The target was a bacterial acylphosphatase, with this sequence: MKRAEIIVNGLVQGVGFRYYVLRHAQKLGLKGYVKNLFSGEVLTVVEGEEYKIEELFNLIKIGPPMSDVKNAFIKWFEPKNEFTKFEIRY

The starting nanobody, numbered sequentially and not by an antibody scheme, was: EVQLVESGGGVVQPGRSLRLSCAASGFTFDILSDHWVRQAPGKGLEWIGNIYNNGPANYNPSLKSLVTISRDDSTNTLYLQMNSLRAEDTAIYYCARDVWDEPGVSQILKRYWGKGTLVTVSS

Backbone model:
Amino acid sequence: MKRAEIIVNGLVQGVGFRYYVLRHAQKLGLKGYVKNLFSGEVLTVVEGEEYKIEELFNLIKIGPPMSDVKNAFIKWFEPKNEFTKFEIRY
Amino acid sequence: EVQLVESGGGVVQPGRSLRLSCAASGFTFDILSDHWVRQAPGKGLEWIGNIYNNGPANYNPSLKSLVTISRDDSTNTLYLQMNSLRAEDTAIYYCARDVWDEPGVSQILKRYWGKGTLVTVSS
């Protein structure tokens, strides 16, 4: 069990990015949320197995076809076990 | 705890340039980025741009040619250079700092805000 926070910027809002993350995180069995930030970034907060989080991060760096990820950051934390599902937050 | 204080606002004529400063103080965990944001009268917040702690500045595409964001780490000061100012640039300008949350806290990315500085572009 690990926890990570992922920030991406670029052309990442208004291009289906949150739904892309939601679908991949659910397929990987990961819990947490994805959210658009006011600053134009997309934040993903995720808990689960480290190798699955790493796979999600790689998918996030690619993004959906209409996106252009310019920068991506990941930071690891101690898990809190605070999530029961993966969801989009507003 | 982070404290942010903007300065450099005031009345300026259209077509002129202005540099705003944001003095940061206080200790925090890992800094991710610093932002400039503005709010024109009767409008919502508009993100101007940011600069990540170890790297690049990024800008709102509609403002990219008019603004430059920089940071002086030795003085812990964030700057916003604005050029060719127009009446529509009249706003309260805020700086903000994003920090990674500490382990065990419920919020993960924490944003600190300054109190803002007013810029009025008027003849």

All structures and effects on binding described here were computed, and none was measured in an experiment.

## Mutant 1: H35Q + N58D

In the binder, H35 of CDR1 grazed target S39 and E41, while N58 of CDR2 hydrogen-bonded to target N9. Swapping them for glutamine and aspartate gave a poorer predicted binder. The mutant could not be placed reliably on the target, and the effects of the two swaps could not be separated.

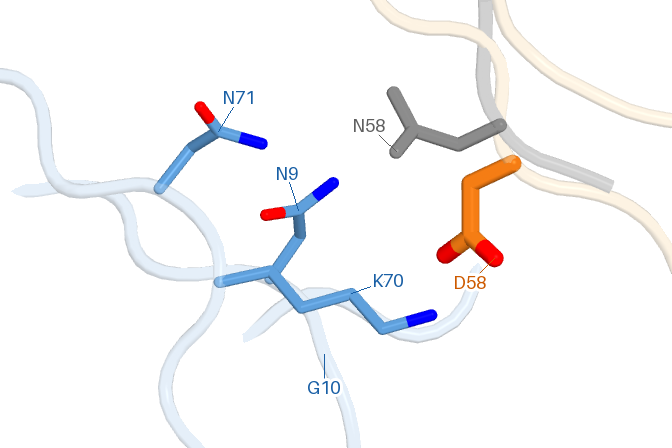
N58D near target N9, G10, K70 and N71, with the old side chain in gray, the new one in orange and target residues in blue. In every panel, a dashed line is a polar contact in that particular model; the text goes by what most predictions agree on, which may be fewer bonds.

## Mutant 2: R111F

Phenylalanine replaced R111, a CDR3 arginine in faint contact with target F38, S39 and E41. This mutant was a poorer predicted binder than the starting sequence. No dependable pose emerged, but removing a positive charge near the acidic target E41 may have contributed.

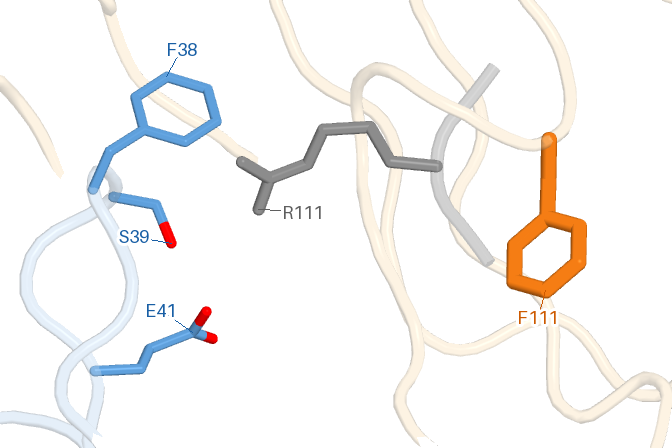
R111F beside target F38, S39 and E41.

## Mutant 3: D98E

D98 in CDR3 sat close to target E41, which shares its negative charge. Lengthening it to glutamate made a far poorer predicted binder. The extra methylene may have pushed the two acids closer together, although the modelled complex was too uncertain to show this.

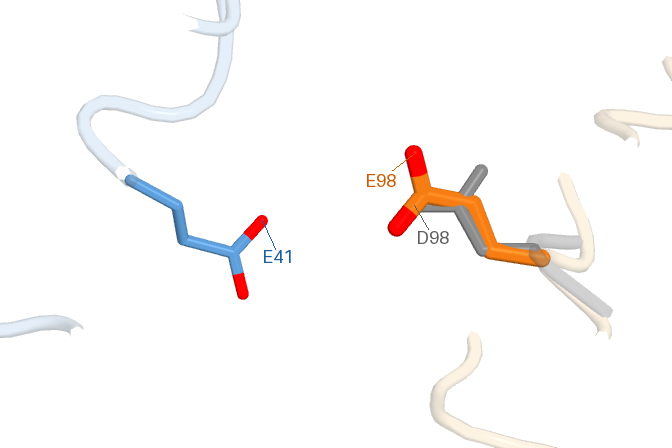
D98E next to target E41.

## Mutant 4: D101M + V105D

Both swaps fell in CDR3, where D101 brushed target F77 and V105 made a backbone hydrogen bond to target K80. The result was a poorer predicted binder, so the starting nanobody remained the parent sequence. The pair effectively moved a negative charge along the loop, but without a trustworthy pose the cause stayed unclear.

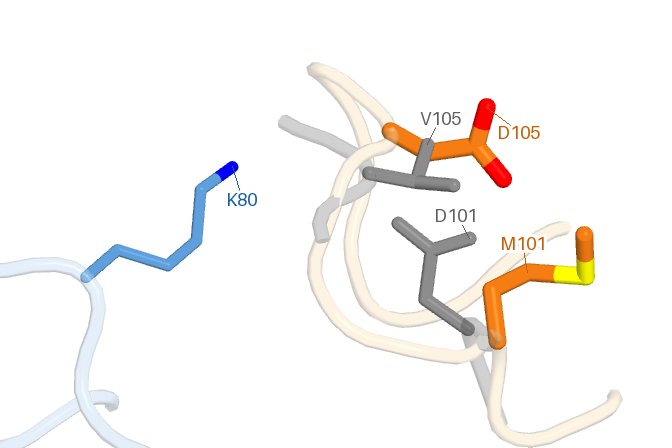
D101M + V105D, shown with target K80.

## Mutant 5: A57T

A57 in CDR2 had no consistent contact with the target. With threonine there, the nanobody was a better predicted binder and became the parent sequence.

T57 only just reached target K70, but binder Y52 and P56 now packed against target N71. At target F38, binder W113 gained a contact and binder L45 lost one. The benefit may have been indirect, with the branched threonine settling its CDR2 neighbours against the target.

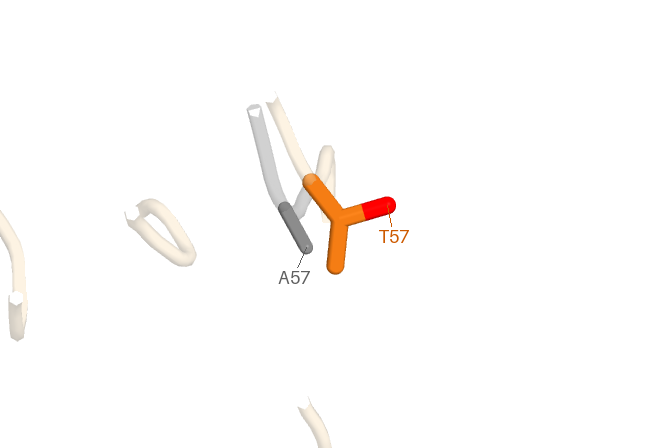
A57T, with no target residue near enough to be drawn.

## Mutant 6: I108F

In the new parent sequence, I108 of CDR3 rested against target L43 and V45. Swapping it for phenylalanine produced a far better predicted binder, and the swap was carried forward with A57T.

F108 lay against target R3, E5, F77 and K80 and made a backbone hydrogen bond to E5. Binder V105 and S106 gained backbone hydrogen bonds to target K80 and R3, respectively. Long charged side chains have nonpolar stems, and together with target F77 these probably offered a good seat for a broad, flat ring.

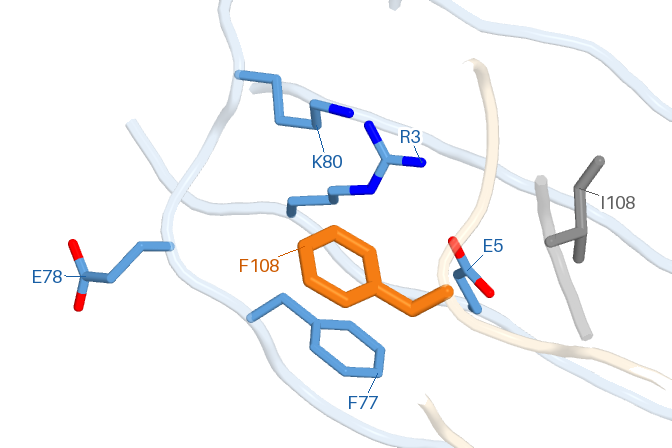
I108F among target R3, E5, F77, E78 and K80, with the old binder laid onto the new pose.

## Mutant 7: R111F

By now binder R111 formed a hydrogen bond to target S39 and a salt bridge with target E41. In this setting, R111F yielded a far poorer predicted binder.

F111 found no lasting partner and the nanobody shifted. Binder W100 gained contacts with target E5 and I7, but binder L32, Y52 and N58 lost theirs with target I7, N71 and N9, respectively. The arginine's polar bonds, which phenylalanine cannot make, probably helped hold the orientation.

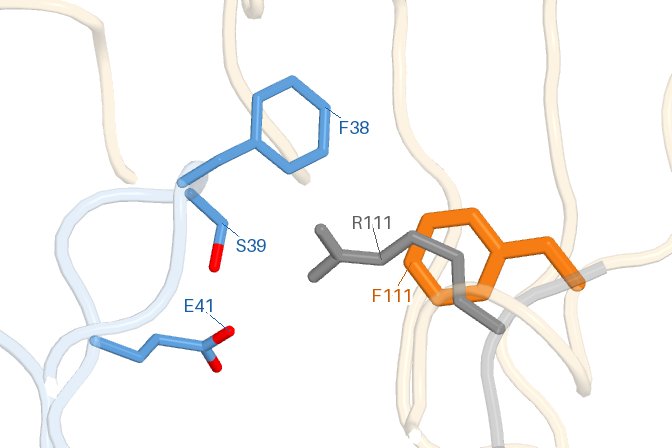
R111F alongside target F38, S39 and E41.

## Mutant 8: L32Q + F108N

Two hydrophobic binder residues became polar amides: L32 in CDR1, which packed against target I7 and F73, and F108, which met target R3, E5, F77 and K80. The mutant was a far poorer predicted binder. Its position on the target could not be established. Lost nonpolar packing was a plausible cause, though neither swap could be blamed alone.

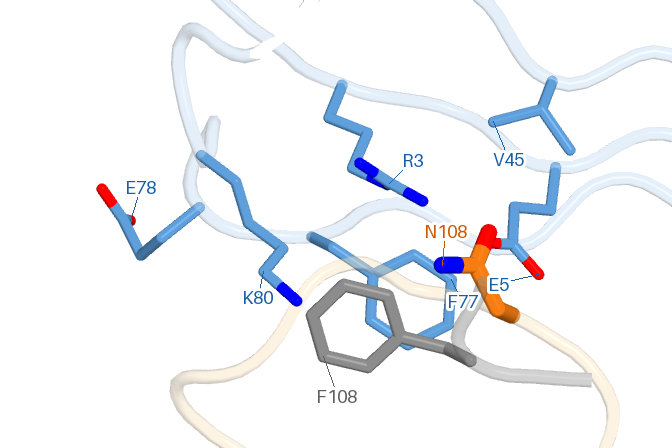
F108N near target R3, E5, V45, F77, E78 and K80, with the mutant laid onto the parent's pose.

## Mutant 9: N58Y

Tyrosine took the place of binder N58, the CDR2 hydrogen-bond partner of target N9. A far poorer predicted binder resulted.

Y58 leaned on target N9 and G10, and binder Y52 picked up a hydrogen bond to N9. In CDR3, however, V105, S106 and Q107 lost their hydrogen bonds to target K80, R3 and Y33. Accommodating a bulky ring in one loop may have loosened another.

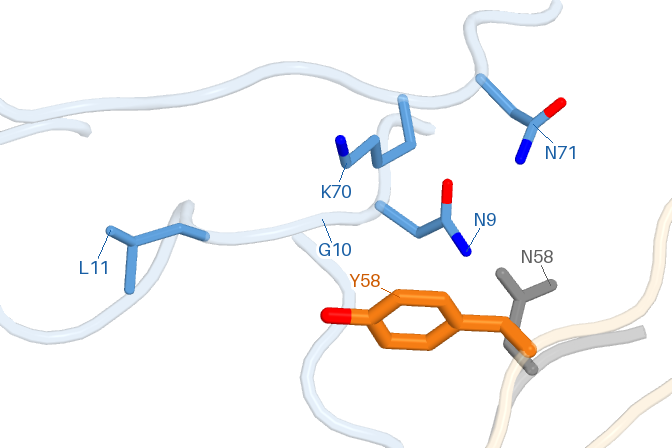
N58Y with target N9, G10, L11, K70 and N71.

## Mutant 10: Q107W

Q107 in CDR3 hydrogen-bonded to target Y33. Putting tryptophan there made the nanobody a far poorer predicted binder.

Despite its size, W107 merely skimmed target E5, and the bond to Y33 was gone. Binder W100 gained packing against E5, but binder Y52 lost its contact with target N71 and binder S106 its bond to target R3. The large, rigid indole probably fitted this stretch of loop badly.

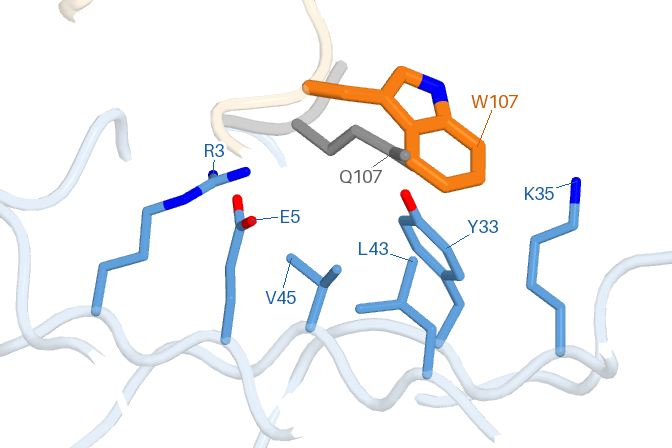
Q107W among target R3, E5, Y33, K35, L43 and V45.

## Mutant 11: R111S

This swap shortened binder R111, still bonded to target S39 and E41, to serine. Compared with the parent sequence, the mutant was a far poorer predicted binder.

S111 held no stable contact and the pose moved, with CDR3 losing hydrogen bonds to target R3 and Y33. Since neither a ring nor a small polar group stood in for arginine, the position seemed to need its reach and positive charge.

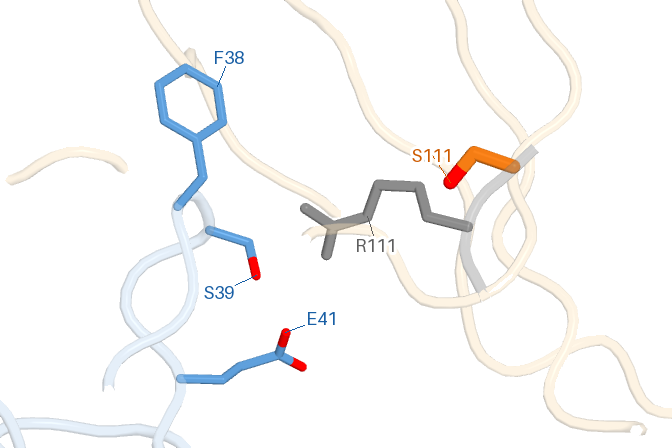
R111S beside target F38, S39 and E41.

## Mutant 12: F108M

Flexible methionine replaced the ring of binder F108, seated among target R3, E5, F77 and K80. The swap left a far poorer predicted binder.

M108 still touched target R3 and F77 but gave up E5 and K80, including the backbone hydrogen bond to E5. Binder S106 and Q107 also lost their bonds to target R3 and Y33. Hydrophobicity alone was apparently not enough here.

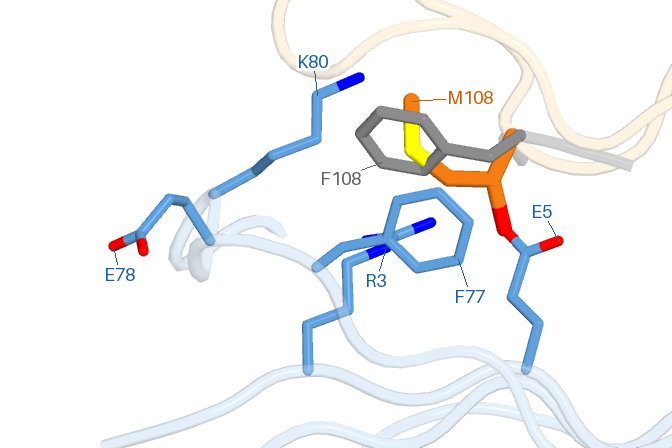
F108M with target R3, E5, F77, E78 and K80.

## Mutant 13: Y52G

Y52 in CDR2 lay against target N9, N71 and F73 and hydrogen-bonded to target E41. Reducing it to glycine gave a far poorer predicted binder, with no reliable pose. Glycine supplies neither a ring for packing nor a hydroxyl, and it frees the backbone, so any of these changes could have mattered.

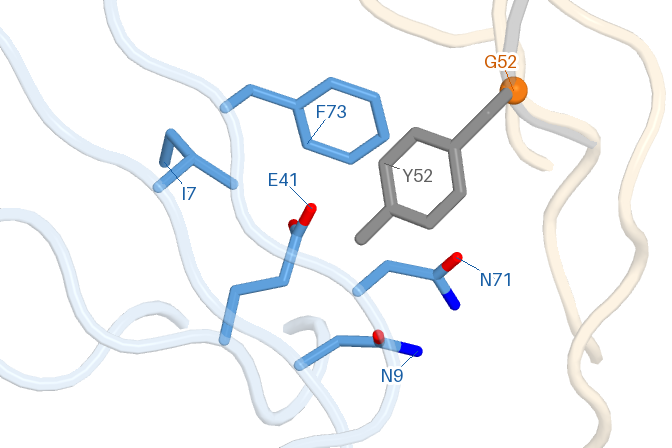
Y52G near target I7, N9, E41, N71 and F73, with the mutant laid onto the parent's pose.

## Mutant 14: L109P

L109 in CDR3 packed against target I7 and made a backbone hydrogen bond to target E5. The proline mutant was a far poorer predicted binder.

P109 touched target L37 instead, and the nanobody shifted. Binder Y52 and W100 found new contacts, while binder N58 and S106 lost hydrogen bonds to target N9 and R3. Proline lacks a backbone amide hydrogen and restricts the chain, which probably disturbed the loop's fit along the target strand.

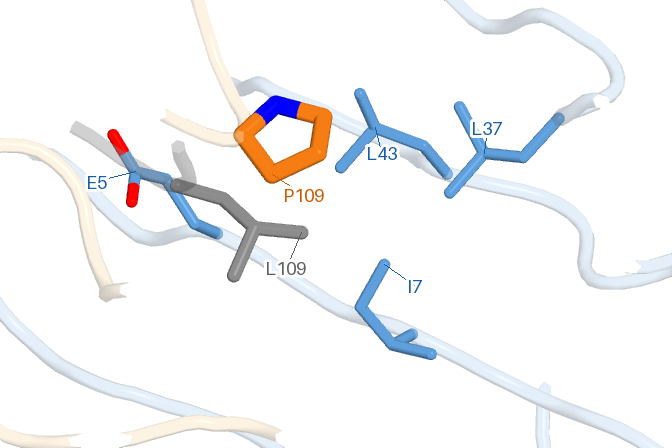
L109P among target E5, I7, L37 and L43.

## Mutant 15: F108L

Leucine was tried in place of binder F108, which touched target R3, E5, F77 and K80. This too was a far poorer predicted binder.

L108 kept packing against target E5 and F77 but lost R3, K80 and the backbone hydrogen bond, and binder Q107 let go of target Y33. With isoleucine, methionine and leucine all well behind phenylalanine, the site appeared to favor the breadth of an aromatic ring.

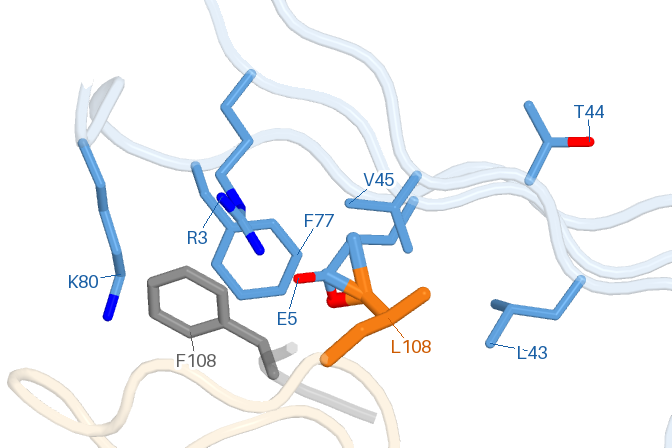
F108L with target R3, E5, L43, V45, F77 and K80.

## Mutant 16: V105G + Q107S

Two CDR3 residues became smaller: V105, with its backbone hydrogen bond to target K80, and Q107, hydrogen-bonded to target Y33. Together the swaps made a better predicted binder, and both were kept.

G105 retained the backbone bond, which needs no side chain, and S107 hydrogen-bonded to target E5. Binder S106 and W100 gained packing against target Y33 and E5, respectively, while binder D30 lost packing against target K75. Smaller residues may have let the loop settle closer, but neither swap was tested alone.

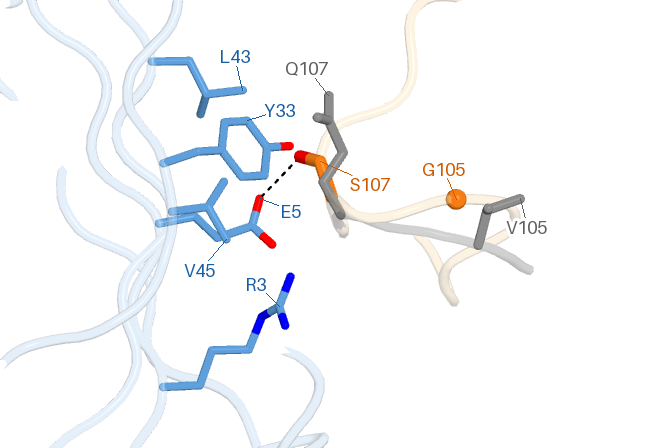
V105G + Q107S near target R3, E5, Y33, L43 and V45.

## The resulting design

The best design overall carried A57T + V105G + Q107S + I108F. It was a far better predicted binder than the start, with a confidently modelled interface.

Its sequence was: EVQLVESGGGVVQPGRSLRLSCAASGFTFDILSDHWVRQAPGKGLEWIGNIYNNGPTNYNPSLKSLVTISRDDSTNTLYLQMNSLRAEDTAIYYCARDVWDEPGGSSFLKRYWGKGTLVTVSS

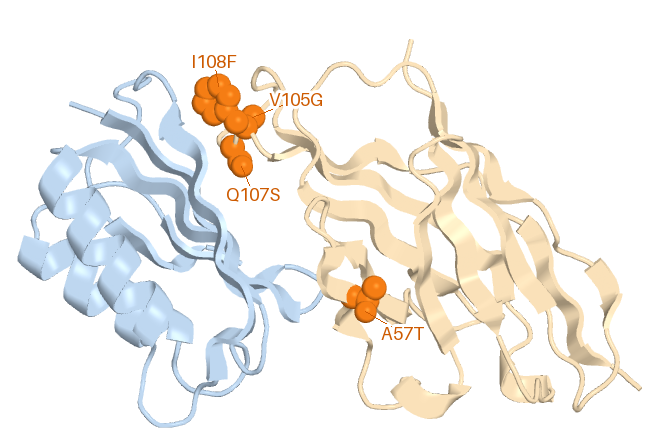
The whole final complex, with the target in pale blue, the binder in pale orange and side chains that differ from the start as orange spheres.

## What this target wants

The predictions favored a CDR3 fitted closely to the target's strands. That meant phenylalanine at binder position 108 against target R3, E5, F77 and K80, leucine at 109 against target I7, and arginine at 111 reaching target S39 and E41. Glycine at 105 and serine at 107 were favored as a pair.

In CDR2, they favored tyrosine at 52 for packing and hydrogen bonding, threonine at 57, and a compact, neutral asparagine at 58 beside target N9. The modelled interface also rested on contacts never tested singly: binder L32 against target I7 and F73, binder D30 salt-bridged to target K75, binder W100 against target E5, K75 and F77, and framework V37, L45 and W47 around target F38.

The binder changes to avoid, by these predictions, were aliphatic side chains at 108, bulky rings at 58 or 107, proline at 109, glycine at 52, loss of the arginine at 111, and a longer acid at 98 beside target E41.